Antibody Fv design against a Ligilactobacillus bacteriocin immunity protein

The Fv covers a largely helical surface of the Ligilactobacillus bacteriocin immunity protein. Its heavy chain lies over a hydrophobic patch edged with glutamates, while its light chain meets a more polar, charged stretch. All structures and binding effects described here are computed predictions, not laboratory measurements.

Target sequence: MKSRKEIARLANELTQALEQSTDDKVFLKIVAYGKDALDKRQIAPQIIMEKMVTASYEAVLRGKGKIKMSAETLVIVKQMEELSRTRSILPFRRYDPWD

Starting Fv: VH: EVQLQQSGPELVQPGASVKISCKTSGYTKNILIMHWVKQSHGKSLEWIGGIFIAVGLPSYKQSFKDKATLTVDKSSSTAYMELNSLTSEDSAVYYCATEGFGYWGQGTLVTVSA VL: DILLTQSPAILSVSPGERVSFSCRASQSILRYLHWFQQRINGSPRLLIEYADQLASGIPSRFSGSGSGTDFTLTINSVESEDIADYYCQQTYRTRQTFGSGTKLEIK

Here is the predicted structure of the unmutated complex.
């Protein structure tokens, strides 16, 4: 179990790592979403990670083999997926999951 | 609680290499990234790079890409940074830190003698 | 690279006084700004993350504020153990950068 602050810290680190791992414009848009959403503190970090992971896999699928994840990018996306399932304690409050 | 223990101080000649270790204790399964940071005397902190522990995949600040090599030995819970072709500009204290910089090693002084 | 400018370089205050440290970014970094304390011969210690979130184990006399380009660290009643250098750090871009620091003296 991790605190909400620890989960948010990891989410920000993974978002930054994703940015460093890629030059792909679709993935950089996903990064921009993550940075903005995490900064707003209105949505739980796990939900933000889940949305970014979903968008990442959809980008690869819609690219029909033209968009691929490097080994580094894939490791980062898998860590984001793992974090999206990390439990804190109870469902987050809507207005400030970081408190 | 995570604790990071770094190897001891190094006094070396120009042109040599050094390898600094950072041994972790505590919940090492929960460490995602090990960061490395340089602090020259009288100067601020400078990020060198980070390594993703799970697969040993490093990332570097561009200016350190040819200077530093980051590795990890998961069996001993030890991360390493090797600095090559040392010059007096490399004289500094070097730190390891976990993701989010919440836990730091004690620092390793590297002195490159003239 | 994103430049972080800390001012002043030295703060000199009496025990019990309120003190504020300034950090200004060369471009907006949202709230991706963190504060560290470094005592003489010590490692950096995380005080505040994401502009205003108090790190675990840090006394409540420390607080942070700001967003965008202007950020402040505040100690509301300085104690002798607060003698240290204080650094800000941005993580908005992958090329993380630190400020030049502000030294806190008790006098």
């Amino acid at each position: 179990m991790k605190s909400r602050k620890e989960i948010a810290r990891l989410a920000n680190e993974l978002t930054q790592a994703l940015e460093q791992s890629t030059d792909d414009k679709v993935f950089l848009k996903i990064v921009a979403y993550g940075k903005d959403a995490l900064d707003k503190r209105q949505i739980a970090p796990q939900i933000i990670m889940e949305k970014m992971v979903t968008a990442s896999y959809e980008a690869v699928l819609r690219g029909k083999g033209k968009i691929k994840m490097s080994a580094e990018t894939l490791v980062i996306v898998k860590q984001m997926e793992e974090l999206s399932r990390t439990r804190s304690i109870l469902p987050f409050r809507r207005y400030d999951p970081w408190d | 609680e995570v604790q990071l223990q770094q190897s001891g101080p190094e006094l070396v000649q120009p042109g040599a290499s050094v390898k600094i270790s950072c041994k972790t204790s505590g919940y090492t399964k929960n460490i995602l990234i090990m960061h490395w940071v340089k602090q020259s005397h009288g100067k601020s902190l400078e990020w060198i790079g980070g390594i993703f522990i799970a697969v040993g995949l490093p990332s570097y600040k561009q200016s350190f890409k040819d200077k530093a090599t980051l590795t990890v030995d998961k069996s001993s819970s030890t991360a390493y940074m090797e600095l090559n072709s040392l010059t007096s500009e490399d004289s500094a204290v070097y730190y390891c830190a976990t993701e989010g910089f919440g836990y730091w090693g004690q620092g390793t002084l590297v002195t490159v003698s003239a | 690279d994103i430049l972080l400018t800390q001012s002043p370089a030295i703060l000199s205050v009496s025990p019990g006084e309120r003190v504020s440290f300034s950090c200004r970014a060369s471009q907006s970094i949202l709230r991706y700004l963190h504060w560290f304390q470094q005592r003489i011969n010590g490692s950096p210690r995380l005080l505040i993350e994401y502009a205003d979130q108090l790190a675990s184990g840090i006394p409540s006399r420390f607080s942070g504020s700001g967003s965008g380009t202007d950020f402040t660290l505040t100690i509301n009643s300085v104690e002798s153990e607060d003698i240290a250098d204080y650094y800000c750090q941005q993580t908005y871009r992958t090329r993380q950068t630190f400020g030049s620091g502000t030294k806190l003296e008790i006098k």

Numbering is sequential along each chain. Antibody residues are marked heavy or light, and all others belong to the target. Each step is compared with the parent, the top-ranked design up to that point.

Step 1, heavy G100T/light L30G, ranks far lower than the parent. Heavy G100 in CDR-H3 hydrogen bonds to E13 through its backbone, and light L30 in CDR-L1 rests against D39. The mutant has no reliably placed complex, so its contacts are unknown. Threonine may crowd the close approach to E13, or glycine may loosen CDR-L1.

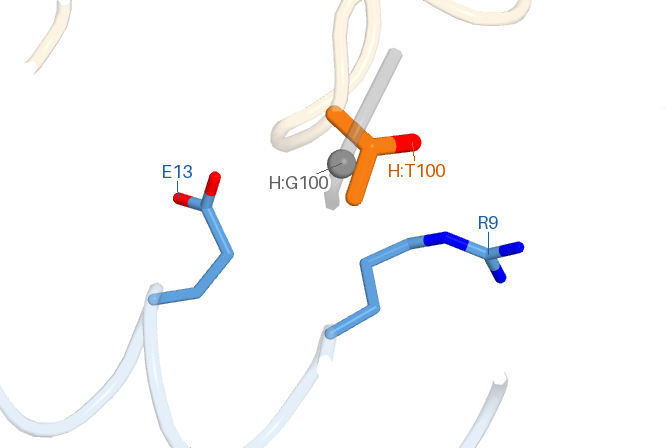
Heavy G100T near R9 and E13, with the old side chain in gray, the new one in orange and target residues in blue. Each close-up shows one of several predicted models, with close polar atoms joined by dashes; the description keeps to bonds found in a majority of the models.

Step 2, light L30G/light Q53E, is expected to reduce affinity greatly. The mutations remove the leucine beside D39 and put a charge on the CDR-L2 residue touching R41. Although glutamate might seem suited to arginine, the binding arrangement is again uncertain. Sharing light L30G with step 1 makes that mutation a suspect, but it is never tried alone.

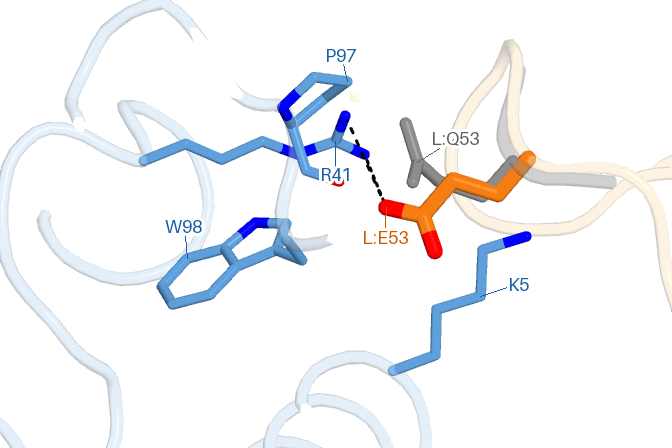
Light Q53E with K5, R41, P97 and W98.

In step 3, light Y32F, predicted affinity is lower. This CDR-L1 tyrosine lies against N12 and K35, hydrogen bonding to N12 and the K35 backbone. Phenylalanine keeps the packing and reaches D39 but forms neither bond, and contacts shift around Q16 and in CDR-H2. The hydroxyl appears useful on this polar surface.

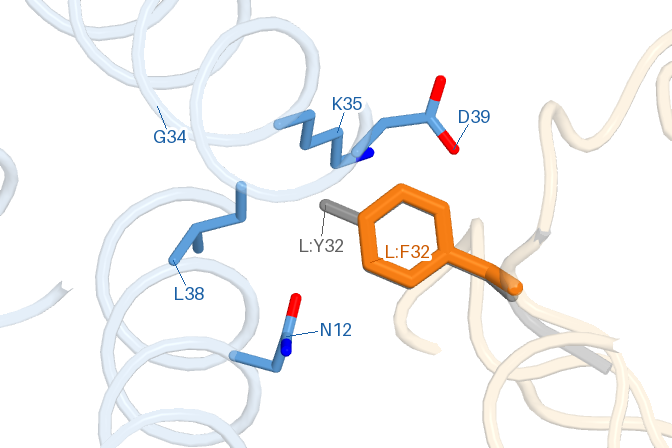
Light Y32F among N12, K35, L38 and D39.

Step 4, heavy K29E, is predicted to be neutral. Neither side chain at this CDR-H1 position makes lasting contact with the target, which probably explains why reversing the charge matters little. A hydrogen bond from heavy S59 to E72 disappears without evident cost. The parent stays.

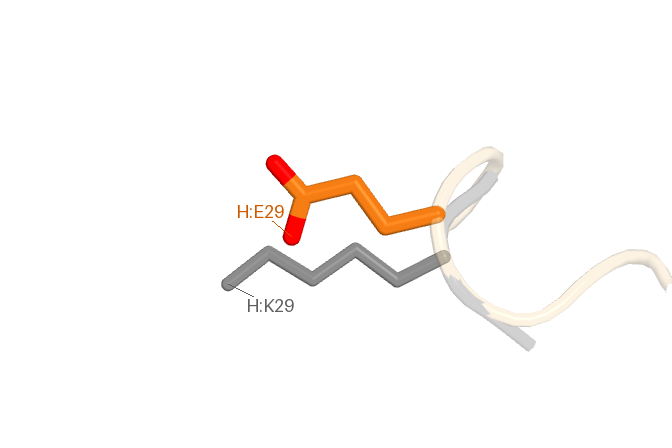
Heavy K29E, with no target residue near enough to draw.

Step 5, light Y50N, ranks higher and becomes the parent. The CDR-L2 tyrosine touches N12 and W98, whereas asparagine retains only the backbone hydrogen bond to R41. The light R93 backbone gains a bond to Q16, while the bonds from light Y32 to N12 and heavy S59 to E72 go. These contacts do not readily explain the gain.

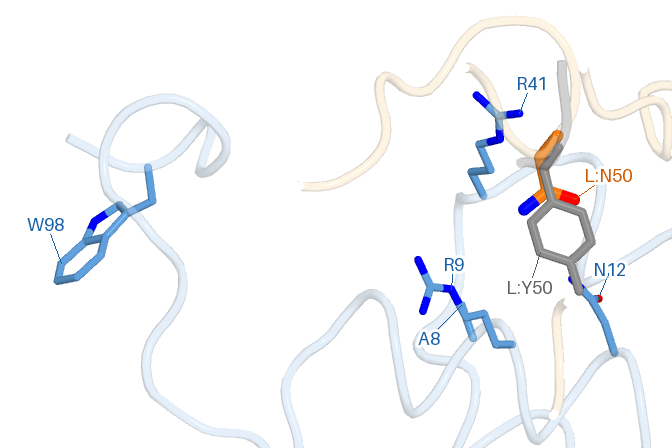
Light Y50N beside R9, N12, R41 and W98.

Step 6, heavy S59T, is inferior by the score. In CDR-H2, serine only grazes Q20 and threonine sits more fully against it, but light T94 and light Q96 lose their contacts with Q16. The added methyl group may disturb the neighbouring CDR-L3 loop.

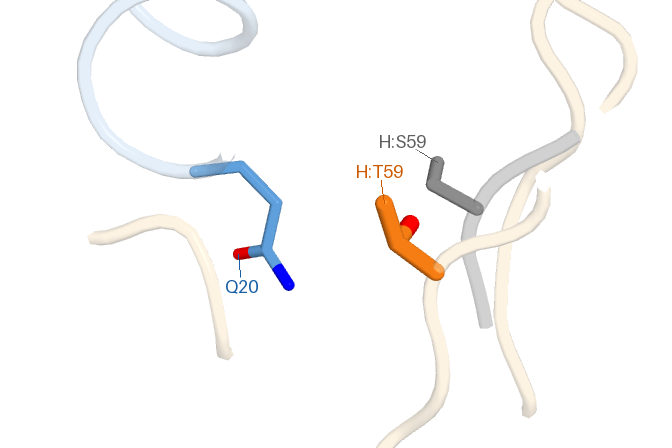
Heavy S59T next to Q20.

Step 7, heavy E99G, is expected to enhance affinity and is carried forward. The CDR-H3 glutamate lies against L10 and E13, while glycine just brushes R9 and E13. Heavy N30 now hydrogen bonds to E6 and, through its backbone, to R9. Removing a bulky acid from beside the acidic E13 may let CDR-H1 settle closer. That seems to outweigh the losses, which include the heavy H35 bond to E13 and the light E49 salt bridge to R9.

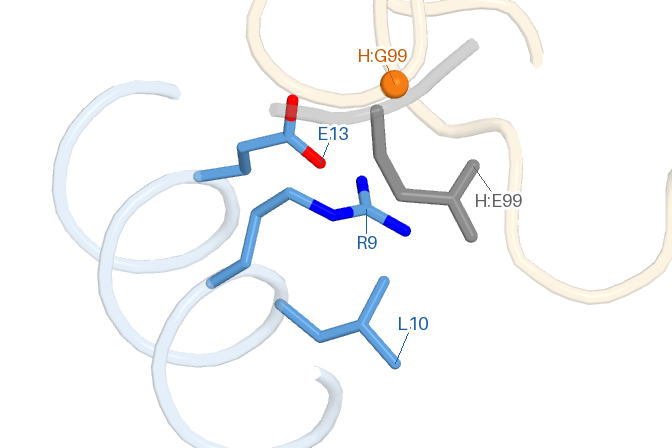
Heavy E99G facing R9, L10 and E13.

Step 8, heavy N30H/light E49F, is predicted to be deleterious. Histidine in CDR-H1 keeps the asparagine's contacts with K2 and L10 but loses those with E6 and R9. At framework position light 49, phenylalanine still touches K5 but cannot keep the glutamate's salt bridge to it. Both mutations give up polar interactions, and either could be responsible.

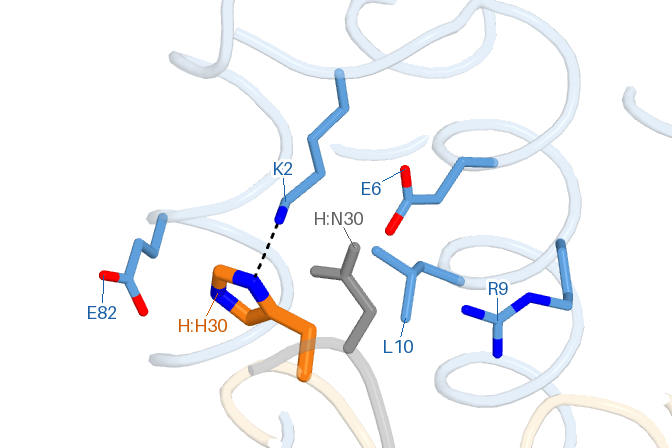
Heavy N30H with K2, E6, R9 and L10.

With step 9, heavy L32G, predicted affinity is much lower. This CDR-H1 leucine nestles against L10, E13 and L14, whereas glycine hardly reaches E13. Heavy N30 also loses its hydrogen bonds to K2 and E6, and a restored salt bridge from light E49 to R9 does not compensate. The leucine probably both covers the hydrophobic patch and steadies its loop.

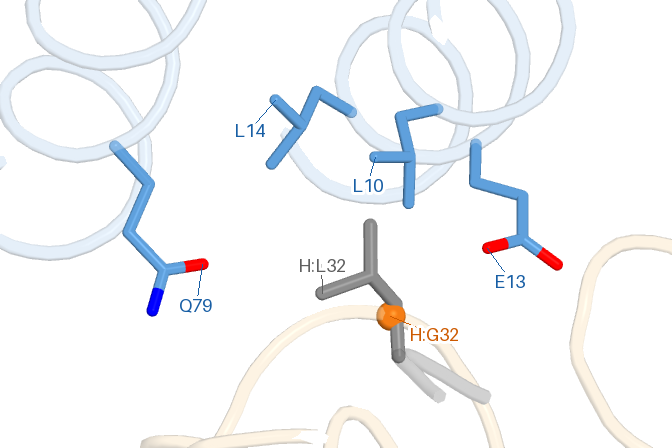
Heavy L32G opposite L10, E13, L14 and Q79.

Step 10, heavy P58H/light T94H, ranks about level with the parent and is not kept. Heavy 58 in CDR-H2 bonds to Q20 through its backbone with either side chain. In CDR-L3, histidine replaces the threonine's hydrogen bond to E19 with packing and still touches Q20. This edge seems tolerant, though the mutations could offset each other.

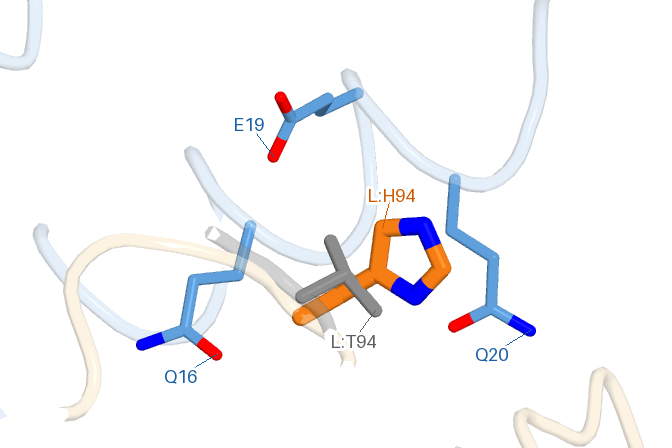
Light T94H alongside Q16, E19 and Q20.

Step 11, heavy N30D/light N50Y, is superior by the score and becomes the parent. Aspartate forms a salt bridge with K2 and stays against L10, but gives up the bonds to E6 and R9 and sits near the like charge of E6. The restored tyrosine touches N12 again and keeps the backbone bond to R41, while light Q53 gains contact with K5. The salt bridge is a plausible contributor, but the mutations cannot be credited separately. Given step 5, tyrosine may either suit this newer background or be a cost that aspartate outweighs.

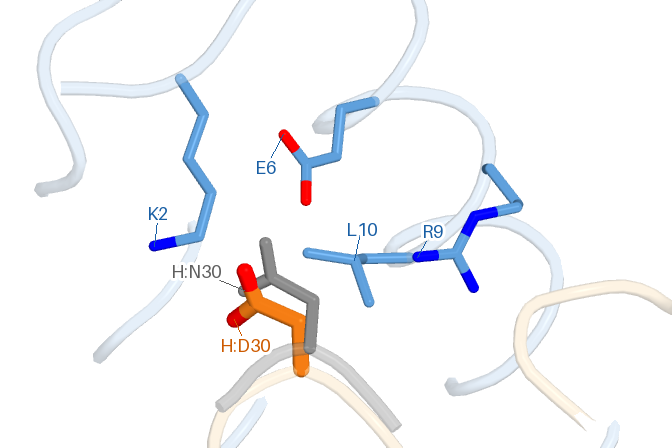
Heavy N30D near K2, E6, R9 and L10.

Step 12, heavy A54S, leaves predicted affinity essentially unchanged, so the parent stays. The CDR-H2 alanine skims V75 and Q79. Serine hydrogen bonds to Q79, and heavy F52 also comes into contact with that residue. The new bond may do little more than replace bonds to water.

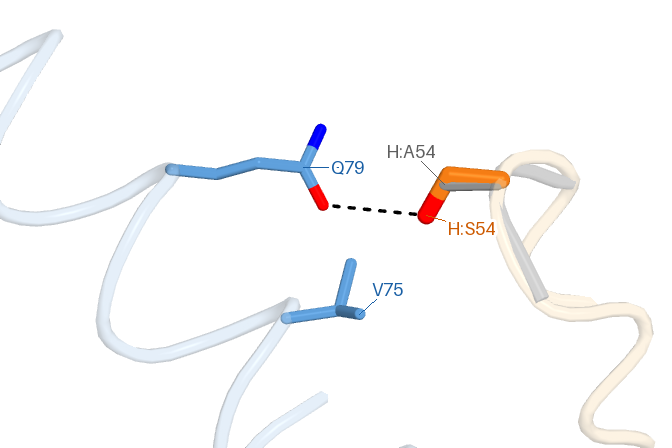
Heavy A54S by V75 and Q79.

Step 13, heavy G99F/light R31E, ranks far lower. Phenylalanine puts bulk back into CDR-H3, against E6 and L10. In CDR-L1, arginine forms a salt bridge with D39 and hydrogen bonds to its backbone, despite the nearby R41. Glutamate instead pairs with R41 and faces repulsion from D39, while light Y32, light Q53 and light Y92 lose packing. Crowding at heavy 99 would fit step 7, but the charge reversal could equally be the cause.

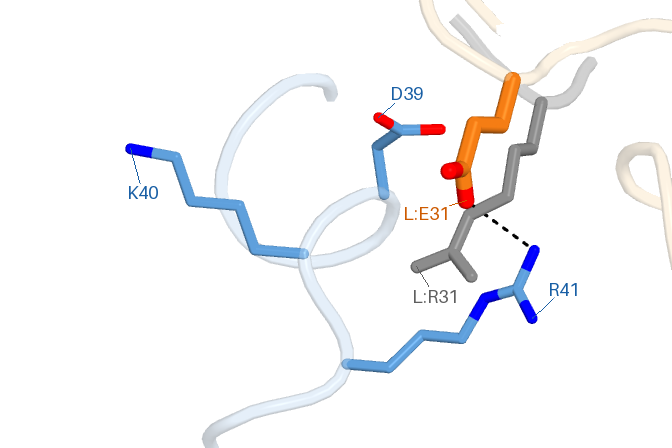
Light R31E with D39, K40 and R41.

Step 14, heavy L32Q, is expected to reduce affinity. Glutamine still reaches L10 and L14 and adds hydrogen bonds to E13 and the L10 backbone. These apparently do not repay the cost of placing a polar amide against hydrophobic side chains.

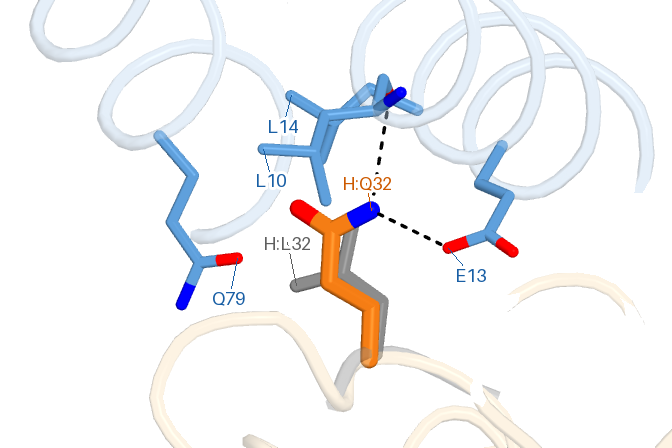
Heavy L32Q against L10, E13, L14 and Q79.

Step 15, heavy L32S, is predicted to be strongly deleterious. Serine hydrogen bonds to E13 but loses L10 and L14, and light Q53 loses contact with K5. Glycine and serine leave the patch uncovered and fare very poorly, while glutamine covers it and loses less, suggesting that both size and hydrophobicity matter.

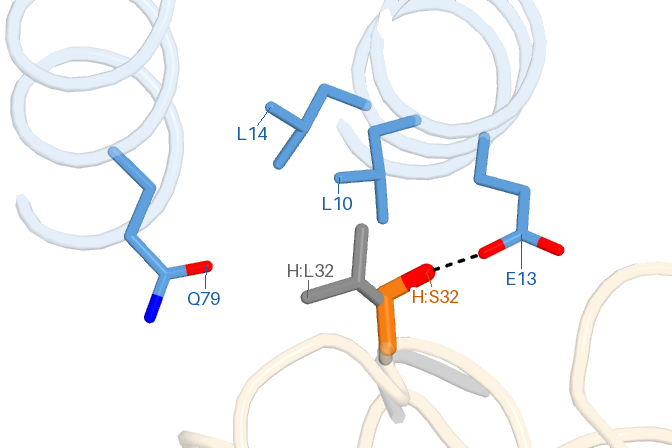
Heavy L32S amid L10, E13, L14 and Q79.

The best design overall comes from step 11. It differs from the start only by heavy N30D/heavy E99G, since light 50 has returned to tyrosine. It ranks far higher than the starting Fv, and its interface is predicted with confidence.

Final Fv: VH: EVQLQQSGPELVQPGASVKISCKTSGYTKDILIMHWVKQSHGKSLEWIGGIFIAVGLPSYKQSFKDKATLTVDKSSSTAYMELNSLTSEDSAVYYCATGGFGYWGQGTLVTVSA VL: DILLTQSPAILSVSPGERVSFSCRASQSILRYLHWFQQRINGSPRLLIEYADQLASGIPSRFSGSGSGTDFTLTINSVESEDIADYYCQQTYRTRQTFGSGTKLEIK

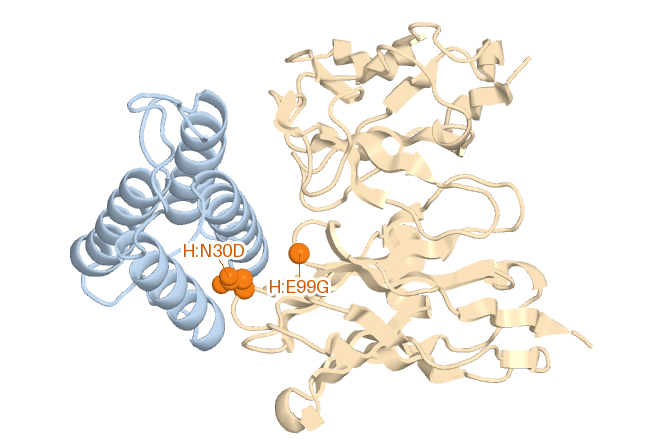
The final complex, with the target in pale blue, the Fv in pale orange and side chains that differ from the start as orange spheres.

Against this target, the predictions favor a sizeable hydrophobic side chain at heavy 32, with leucine covering L10 and L14. The unvaried heavy F52 and heavy V55 extend that cover toward A17, V75 and I76. Glycine is preferred to glutamate at heavy 99, and the tyrosine hydroxyl at light 32 is worth keeping for N12 and the K35 backbone. Evidence from paired mutations, which is less certain, supports aspartate at heavy 30 facing K2, glycine at heavy 100 by E13, and leucine at light 30 and arginine at light 31 against D39. Light 50 bonds to R41 through its backbone as either tyrosine or asparagine.

The predictions argue against small or polar residues at heavy 32, threonine at heavy 59 and, more tentatively, bulk in CDR-H3. Extra hydrogen bonds bring no predicted gain at heavy 54 and do not make up for lost hydrophobic cover at heavy 32.